# A nanobody against emfourin, mutation by mutation

The starting design is a nanobody of 126 residues that sits against emfourin, a bacterial inhibitor of protealysin, mainly through its CDR2 and CDR3 loops. The structures here are models and the effects on binding are computed from them, with none checked by experiment.

Target sequence: MELTISVVRSGGIAGMRTAWDVHLDDSADDAESWRSLIEDCPWDAAPDVAKPDRFVYRITVNDRTVTVPESAIGPWRALTDRVRDAAERAGGPAR

Starting nanobody: QVQLVESGGGLVQAGDSLRLSCAASGRTSSTGTMAWFRQAPGKEREFVAAIGGVTGYPYYADSVRGRFTISKDNAKNTVNLRMNSLKSEDTAIYYCAAMRRGESSSIFTSSGYAYWGQGTQVTVSS

Predicted complex (target, then binder):
């Protein structure tokens, strides 16, 4: 099964938007380590009410999407960092 | 097949500390997140704490945050729960649980966990 992972950070001053994307097929050397990292994330947690002046992260893995305010990003940080690092290696700085 | 065996339960007084251990054996590479649940008489089993299998990220129920600490030792395939400032409300059977890897499961509900220990009794007298 292919993995498509998107992280979009929105908000802050002027409503900035930054997006990072990673696409992997099953033949990728690290596909299992990506899946294990995704499985550790708290997909069953209800999102907290968003604060108006904070960044909000929209995290999509294939057909699952969660919206996470920055104040609650802790359990997602390992995934979002890895997506950003991988996206920046493949295409340079975030679009 | 994964076997989970809890240890460290006992009778203590309010304010005391206790450390529970959960030893995992068998095909432990097939497990992900590990957790502690507890069940007091007449109550439903409730989430206590969990720790990510890869991330090591700790999760806590609000009722125990700041008092309990979950940790794991990957070399020994053990997960520990240090319980400080124990209260009579903490009296329960404590169960170790582990997720099966490759399942999309809920961290905070018992239905998300495939493997369960037999439990260890913790009794806190006031």
């Amino acid at each position: 099964m292919e993995l498509t992972i998107s992280v979009v950070r929105s908000g802050g001053i002027a409503g900035m938007r930054t997006a990072w994307d990673v696409h992997l097929d099953d033949s990728a050397d690290d596909a299992e380590s990506w899946r294990s990292l995704i499985e550790d994330c708290p997909w069953d947690a209800a999102p907290d009410v968003a604060k108006p002046d904070r960044f909000v992260y929209r995290i999509t893995v294939n057909d699952r999407t969660v919206t996470v305010p920055e104040s609650a990003i802790g359990p997602w940080r390992a995934l979002t960092d890895r997506v950003r690092d991988a996206a920046e290696r493949a295409g340079g700085p975030a679009r | 097949q994964v076997q989970l065996v809890e240890s460290g339960g006992g009778l203590v007084q309010a304010g005391d500390s206790l450390r529970l251990s959960c030893a995992a054996s068998g095909r432990t590479s097939s497990t992900g997140t590990m957790a502690w649940f507890r069940q007091a008489p007449g109550k439903e089993r409730e989430f206590v704490a969990a720790i990510g299998g890869v991330t090591g990220y700790p999760y806590y129920a609000d009722s125990v945050r700041g008092r309990f600490t979950i940790s794991k030792d990957n070399a020994k395939n053990t997960v520990n729960l240090r319980m400080n400032s124990l209260k009579s409300e903490d009296t329960a059977i404590y169960y170790c649980a582990a997720m099966r890897r490759g399942e999309s499961s809920s961290i905070f509900t018992s239905s998300g966990y495939a493997y369960w220990g037999q439990g260890t009794q913790v009794t806190v007298s006031s």

Residues are numbered sequentially along each chain, without an antibody numbering scheme. Much of the interface gathers around the target's Asp40, at the end of a helix. The binder's Thr33 in CDR1 hydrogen-bonds to it, as do Gly53, Val54, Thr55 and Tyr59 in CDR2. Nearby, the binder's Tyr57 rests on the target's Gly74 and Pro75.

In CDR3, Arg101 forms a salt bridge with the target's Glu32, while Ser106, Ile107 and Phe108 lie along the target loop that carries Pro42, Asp44 and Ala45. Each round mutates the best design so far, called the parent, and is judged against it.

## CDR3 along the target's helix

What happens when neighboring serines in CDR3 are replaced together, in Ser104Phe/Ser105Gly? Predicted affinity increases, and this variant becomes the parent. Ser104 only grazes the target's Arg64, whereas phenylalanine packs against Ile38, Trp43, Val61 and Arg64. Position 105 goes from no steady contact to a light touch on the target's Trp43 and Asp44. Burying a ring in this largely nonpolar patch is a plausible source of the gain, but glycine may also help the loop bend, and the round does not separate the two.

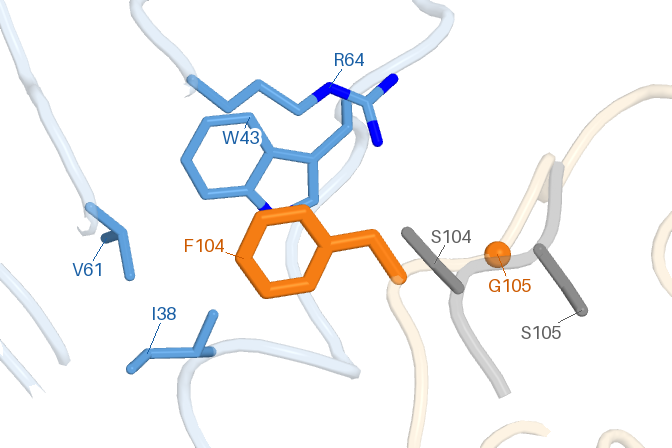
Ser104Phe/Ser105Gly beside the target's Ile38, Trp43, Val61 and Arg64, with old side chains in gray, new ones in orange and target residues in blue. In every panel, a dashed line is a polar contact in that particular model; the discussion ignores those that don't recur across predictions.

How does the design respond to Arg101Tyr, earlier in the same loop? It is predicted to bind much more weakly, so arginine stays. In the parent, Arg101 makes a salt bridge with the target's Glu32 and a hydrogen bond to Ser36. Tyrosine merely lies against Glu32. This face of the helix is acidic, and a neutral ring seems a poor substitute for a long, positively charged side chain.

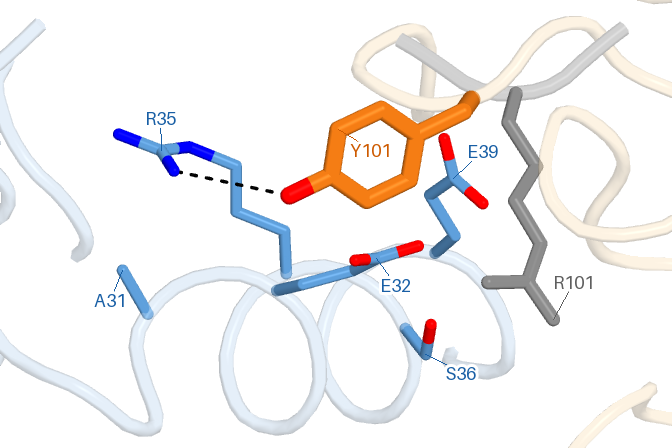
Arg101Tyr with the target's Glu32, Arg35, Ser36 and Glu39.

What does Gly102Lys do, one position along? Predicted affinity is essentially unchanged, and the mutation is not kept. Both glycine and lysine hydrogen-bond to the target's Glu39 through the backbone, and the new side chain adds no contact. Placing a positive charge near an acidic residue does not guarantee a salt bridge.

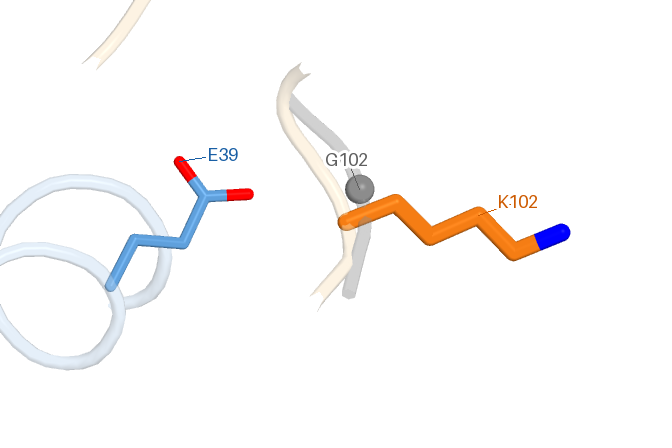
Gly102Lys beside the target's Glu39.

## CDR2 and the middle of CDR3

How does Tyr57Ile/Gly105Arg fare, with a mutation in each loop? The calculation strongly disfavors it, and the parent stands. Before the change, Tyr57 covers the target's Gly74 and Pro75, and Gly105 lies close to Trp43 and Asp44. Afterward the nanobody cannot be placed reliably, so there are no new contacts to interpret. Losing a flat ring could be responsible, as could crowding a long side chain into a glycine's place.

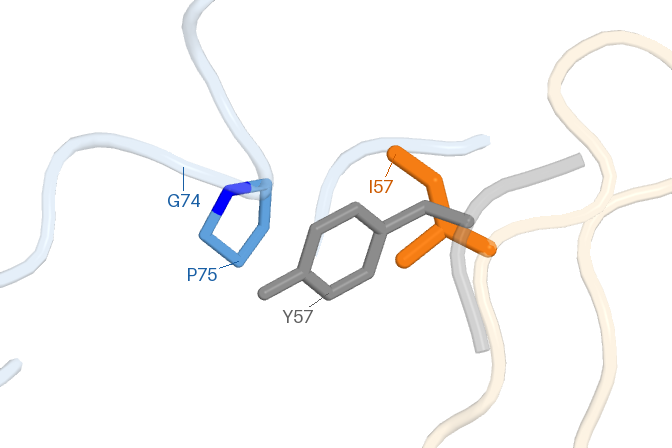
Tyr57Ile with the target's Gly74 and Pro75.

What comes of Val54Ser/Glu103Phe, which makes CDR2 more polar and CDR3 less so? The variant is predicted to bind about as well as the parent and is set aside. Serine keeps valine's backbone hydrogen bond to the target's Asp40 and its packing on Ser36, but gives up Leu37. Phenylalanine at 103, like the glutamate it replaces, only brushes the target's Glu39. Both changes may be nearly neutral, or their effects may cancel.

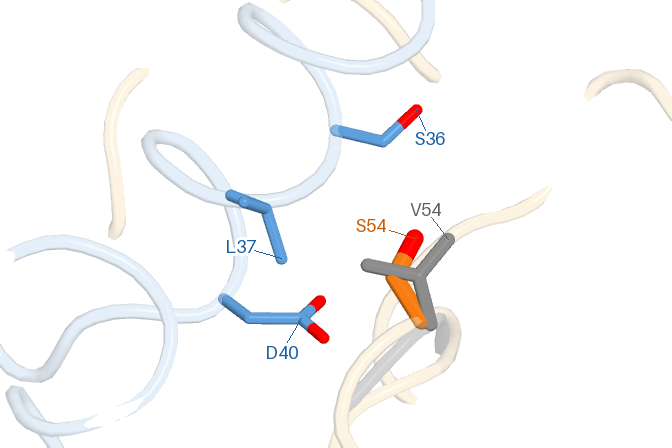
Val54Ser with the target's Ser36, Leu37 and Asp40.

What follows when Gly52Leu adds a side chain in CDR2? Predicted affinity falls sharply, and glycine is retained. Gly52 makes only marginal contact with the target's Asp40, and the leucine variant has no dependable binding pose. Position 52 adjoins the stretch of backbone that bonds to Asp40, so a side chain may crowd that arrangement or alter the loop's shape. A residue can matter even when it hardly contacts the target.

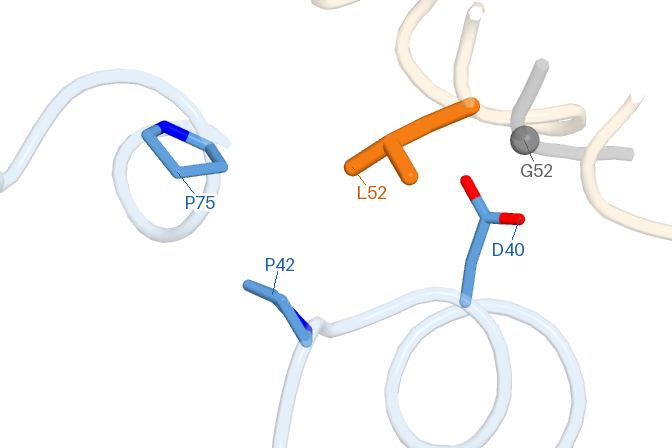
Gly52Leu near the target's Asp40, Pro42 and Pro75.

What is the effect of Thr55Lys/Ile107Val? The pair is predicted to bind far worse and is discarded. In the parent, Thr55 packs against the target's Asp40 and hydrogen-bonds to it through both backbone and side chain. Ile107 rests on the target's Pro42 and makes a backbone hydrogen bond to Asp44. The variant's placement is too uncertain to show what survives. Lysine lacks threonine's short-reach hydroxyl and valine offers less packing surface than isoleucine, so either could contribute.

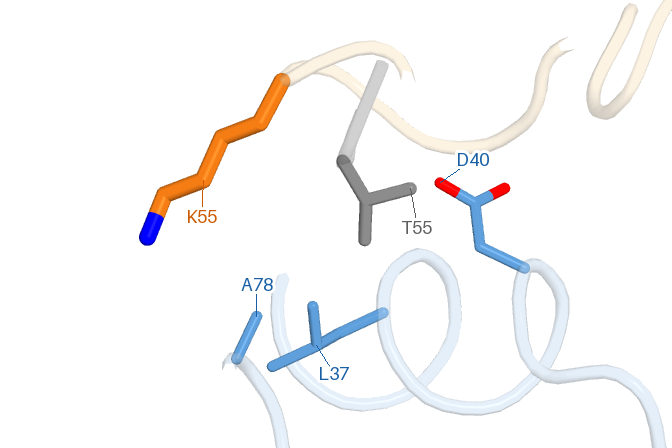
Thr55Lys, laid onto the parent's pose, with the target's Leu37, Asp40 and Ala78.

How does Val54Pro compare with the parent? Its predicted affinity decreases greatly, so valine remains. Proline still packs on the target's Ser36 and Leu37, and now against Asp40 too, but the backbone hydrogen bond to Asp40 is gone. Proline has no amide hydrogen to donate. Since the earlier serine variant keeps this bond and holds its ground, the backbone probably matters more here than the side chain.

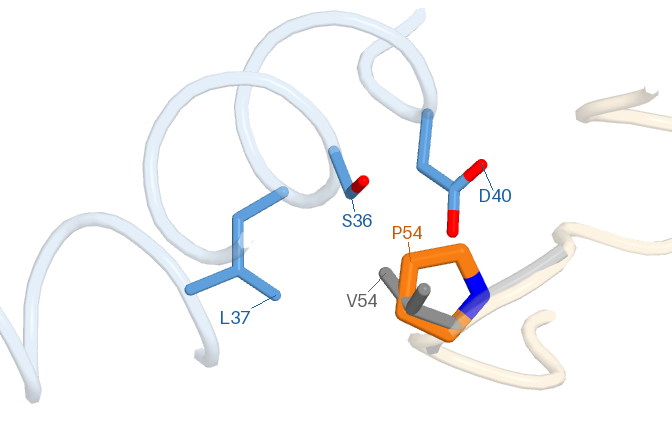
Val54Pro with the target's Ser36, Leu37 and Asp40.

Where do the polar replacements in Gly52Asn/Glu103Ser lead? The variant is heavily disfavored by the calculation and goes no further. The parent's Gly52 and Glu103 only skim the target's Asp40 and Glu39, respectively, yet the model no longer settles on a pose. Taken with the leucine result, this suggests that position 52 has little room for a side chain, although serine at 103 may share the responsibility.

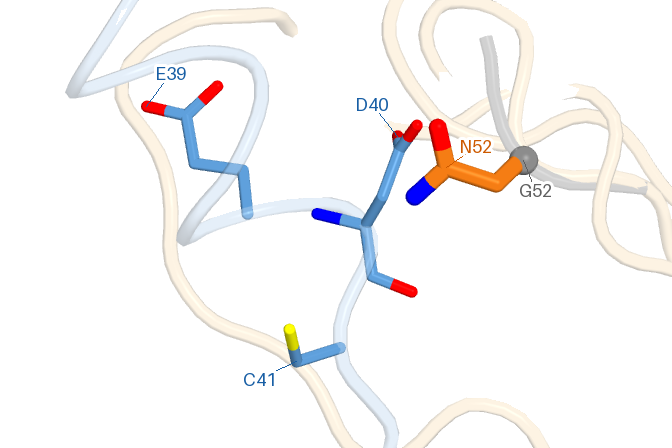
Gly52Asn, laid onto the parent's pose, near the target's Glu39, Asp40 and Cys41.

And what about Glu103Leu on its own? Predicted affinity rises substantially, and this variant takes over as the parent, with Phe104 and Gly105 still in place. Where glutamate only brushes the target's Glu39, leucine packs against Leu3, Arg35 and Ile38. It thus joins the binder's Phe104 around Ile38, extending the nonpolar contact.

Removing a negative charge near Glu39 may help, but the phenylalanine variant also removes it and shows no net gain, albeit alongside another mutation. The likelier reading is that leucine's branched shape fits this spot.

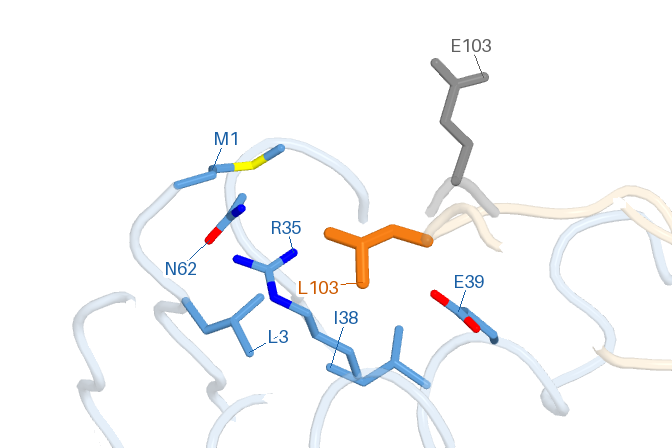
Glu103Leu among the target's Leu3, Arg35, Ile38 and Glu39.

## The aromatic side chains of both loops

What does a larger ring do in CDR3, with Phe108Trp? The design is predicted to bind far more weakly, and phenylalanine stays. Phe108 packs on the target's Pro42, Asp44 and Ala45, with a backbone hydrogen bond to Asp44. Tryptophan retains only a glancing contact with Ala45.

The change also reaches across the interface. The binder's Phe104 picks up packing on Glu39, but Thr33, Thr55 and Tyr59 lose hydrogen bonds to the target's Asp40. A ring that fits poorly appears to shift the whole nanobody.

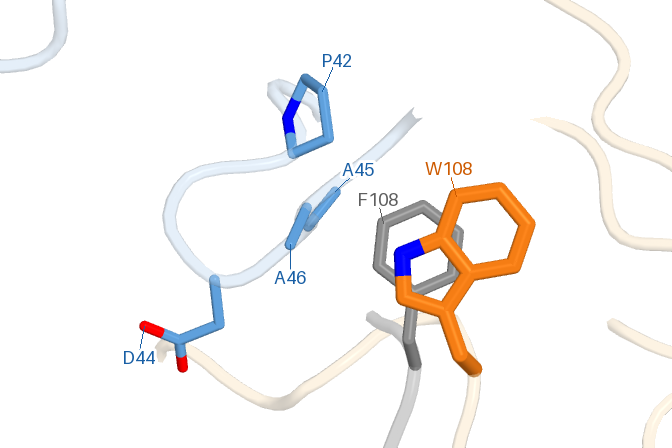
Phe108Trp with the target's Pro42, Asp44 and Ala45.

Back in CDR2, what is the result of Tyr57Lys? Predicted affinity falls a long way, and the parent is kept. Tyrosine lies against the target's Gly74 and Pro75, while the lysine variant yields no trustworthy pose. Glycine and proline offer a surface that a flat ring can cover, with no side-chain charge for lysine to pair with, which may explain the loss.

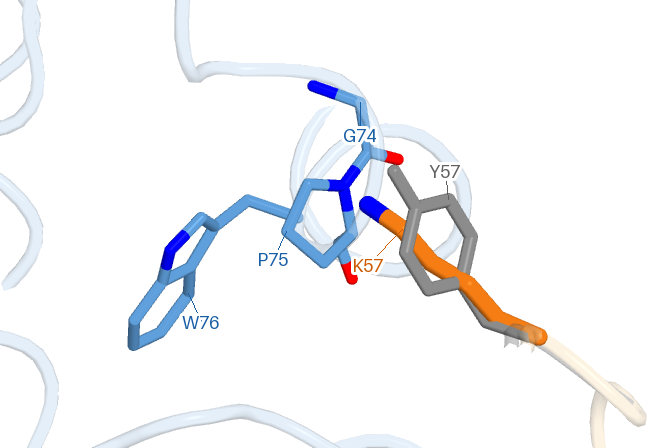
Tyr57Lys, laid onto the parent's pose, with the target's Gly74, Pro75 and Trp76.

What happens when both loops change in Tyr59Glu/Phe108Tyr? The calculation disfavors the pair by a wide margin, and neither mutation is kept. The parent's Tyr59 hydrogen-bonds to the backbone of the target's Asp40 and packs on Pro42 and Pro75, while Phe108 meets Pro42, Asp44 and Ala45. The variant's binding mode is unresolved. Glutamate removes a ring and brings negative charge toward an acidic surface, and tyrosine adds a hydroxyl that may not fit, but their separate effects are unknown.

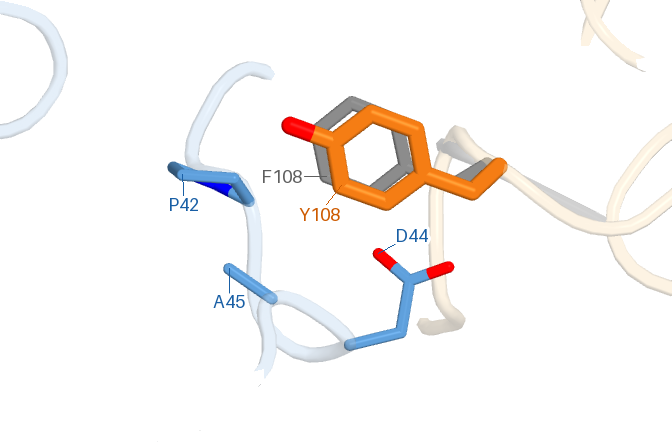
Phe108Tyr, laid onto the parent's pose, with the target's Pro42, Asp44 and Ala45.

How does Leu103Met/Phe104Trp turn out, with both positions remaining hydrophobic? It is predicted to bind worse, so leucine and phenylalanine are retained. Methionine loses leucine's packing on the target's Leu3, Arg35 and Ile38 and just grazes Glu39. Tryptophan keeps phenylalanine's partners and adds Glu39.

Further along the loop, Gly105 gains a backbone hydrogen bond with the target's Asp44, while Ser106 stops packing on it. The lost packing at 103 plausibly outweighs the additions, though it could stem from methionine itself or from its bulkier neighbor.

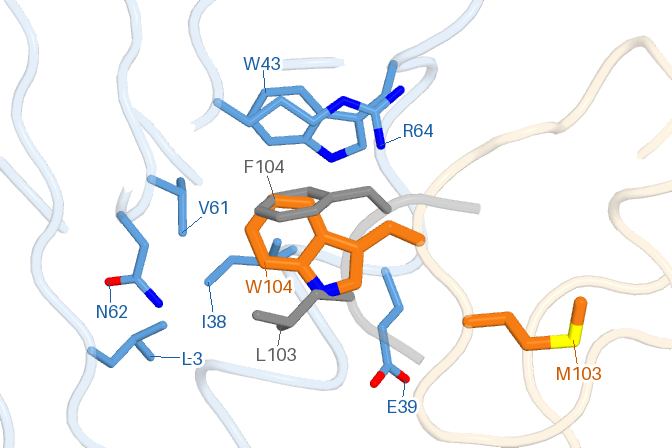
Leu103Met/Phe104Trp with the target's Leu3, Ile38, Glu39, Trp43, Val61 and Arg64.

What of a small polar residue at position 108, in Phe108Asn? Predicted affinity decreases steeply, and the mutation is dropped. Phenylalanine's seat on the target's Pro42, Asp44 and Ala45 gives way to a complex that cannot be modeled with confidence. Asparagine could in principle make the same backbone hydrogen bond, so the missing ring is the likelier cause. With tryptophan also disfavored, the site seems to select for both size and nonpolar character.

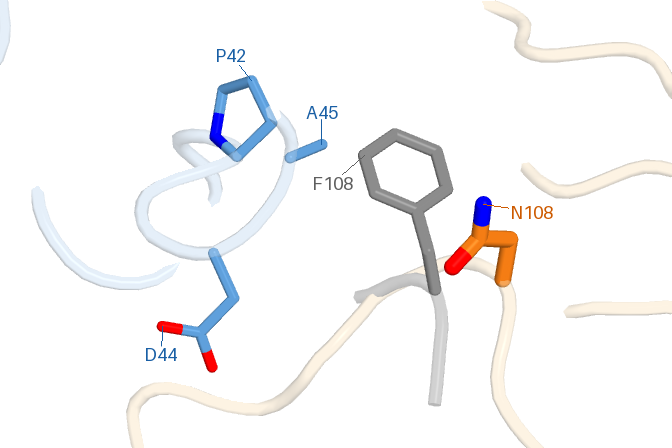
Phe108Asn with the target's Pro42, Asp44 and Ala45.

How does a negative charge fare in CDR2, with Tyr57Asp? This variant is predicted to bind much worse, leaving the parent in place. Tyrosine covers the target's Gly74 and Pro75, but with aspartate no reliable pose emerges. Charges of both signs are now disfavored here, which suggests that losing the ring, or burying any charge, matters more than the sign.

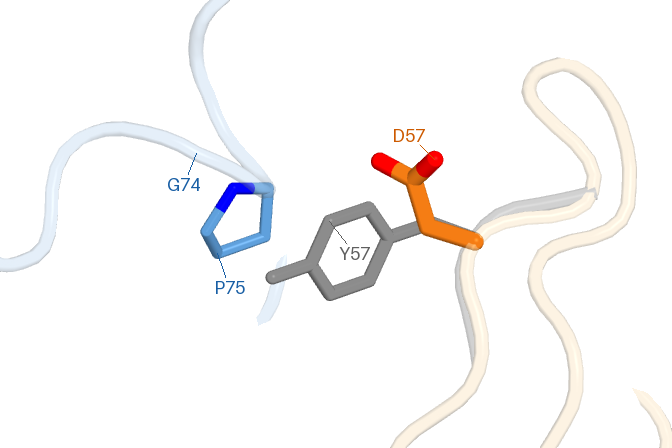
Tyr57Asp, laid onto the parent's pose, with the target's Gly74 and Pro75.

What changes when Tyr57Phe removes only the hydroxyl? Predicted affinity holds about level, and tyrosine is carried forward. Phenylalanine packs on the target's Gly74 and Pro75 just as tyrosine does. The hydroxyl therefore seems dispensable, with the ring providing the useful contact.

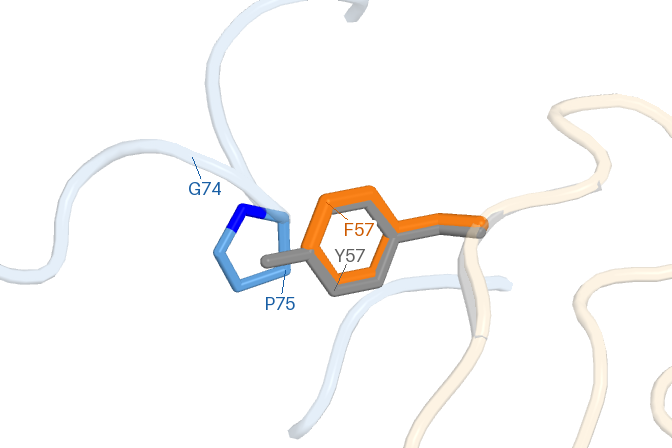
Tyr57Phe with the target's Gly74 and Pro75.

What does Phe104Ser/Phe108Tyr do to CDR3? Predicted affinity falls far below the parent's, and both phenylalanines stay. Serine at 104 gives up the packing on the target's Ile38, Trp43, Val61 and Arg64, leaving faint contact with Glu39 and Arg64. Tyrosine at 108 keeps the backbone hydrogen bond to Asp44 and the contact with Ala45, but no longer packs on Pro42 or Asp44.

The binder's Gly105 gains backbone hydrogen bonds with Trp43 and Asp44, while Val54 loses the target's Leu37 and Leu103 loses Leu3 and Arg35. The new bonds apparently cannot make up for so much lost packing, though neither mutation can be blamed alone.

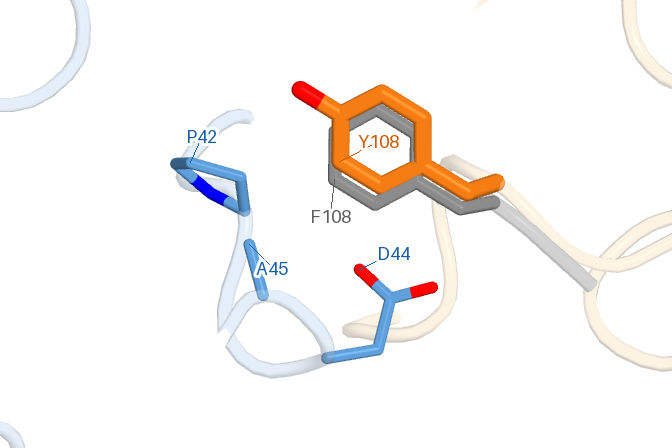
Phe108Tyr with the target's Pro42, Asp44 and Ala45.

How does the bulkier ring of Tyr57Trp compare? The calculation shows no clear preference, so the parent is unchanged. Tryptophan lies on the same target residues, Gly74 and Pro75, and finds no additional partner. Unlike position 108, this site appears to accept aromatic rings of different sizes.

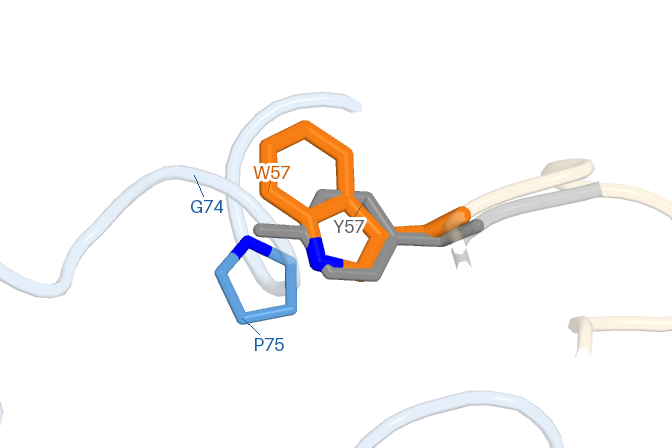
Tyr57Trp with the target's Gly74 and Pro75.

## The whole interface

The best design overall carries Glu103Leu/Ser104Phe/Ser105Gly. It is predicted to bind much more tightly than the starting nanobody, and its interface is modeled with confidence.

Final nanobody: QVQLVESGGGLVQAGDSLRLSCAASGRTSSTGTMAWFRQAPGKEREFVAAIGGVTGYPYYADSVRGRFTISKDNAKNTVNLRMNSLKSEDTAIYYCAAMRRGLFGSIFTSSGYAYWGQGTQVTVSS

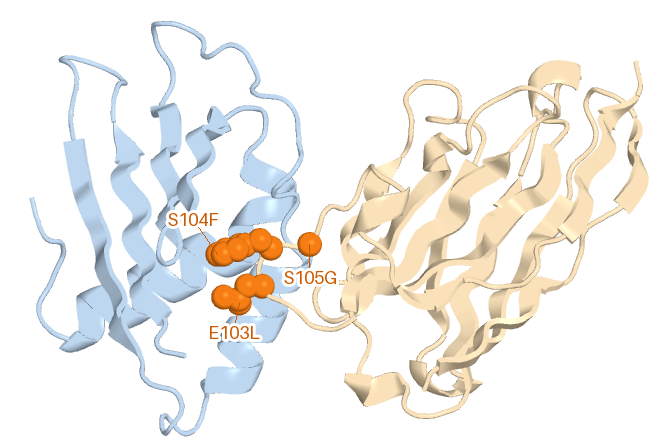
The final complex, with the target in pale blue, the binder in pale orange and the side chains that differ from the start as orange spheres.

The predictions favor a binder that surrounds the target's Asp40 with hydrogen bonds from Thr33, Gly53, Val54, Thr55 and Tyr59. That arrangement appears to need glycine at 52 and a backbone amide hydrogen at 54. They also favor arginine at 101, which in the final model pairs with the target's Glu32 and Glu39.

Around this polar center, the calculation prefers well-fitted nonpolar side chains. Leucine at 103 and phenylalanine at 104, the latter tested alongside glycine at 105, cover the patch around the target's Ile38. Phenylalanine at 108 suits the loop from Pro42 to Ala45, and tyrosine, phenylalanine or tryptophan at 57 suits Gly74 and Pro75.

The changes to avoid, on these predictions, are a side chain at 52, proline at 54, a charge at 57, trading away the charge at 101, and a larger or small polar residue at 108. Extra bulk or charge is favored only where the modeled target offers it a matching surface.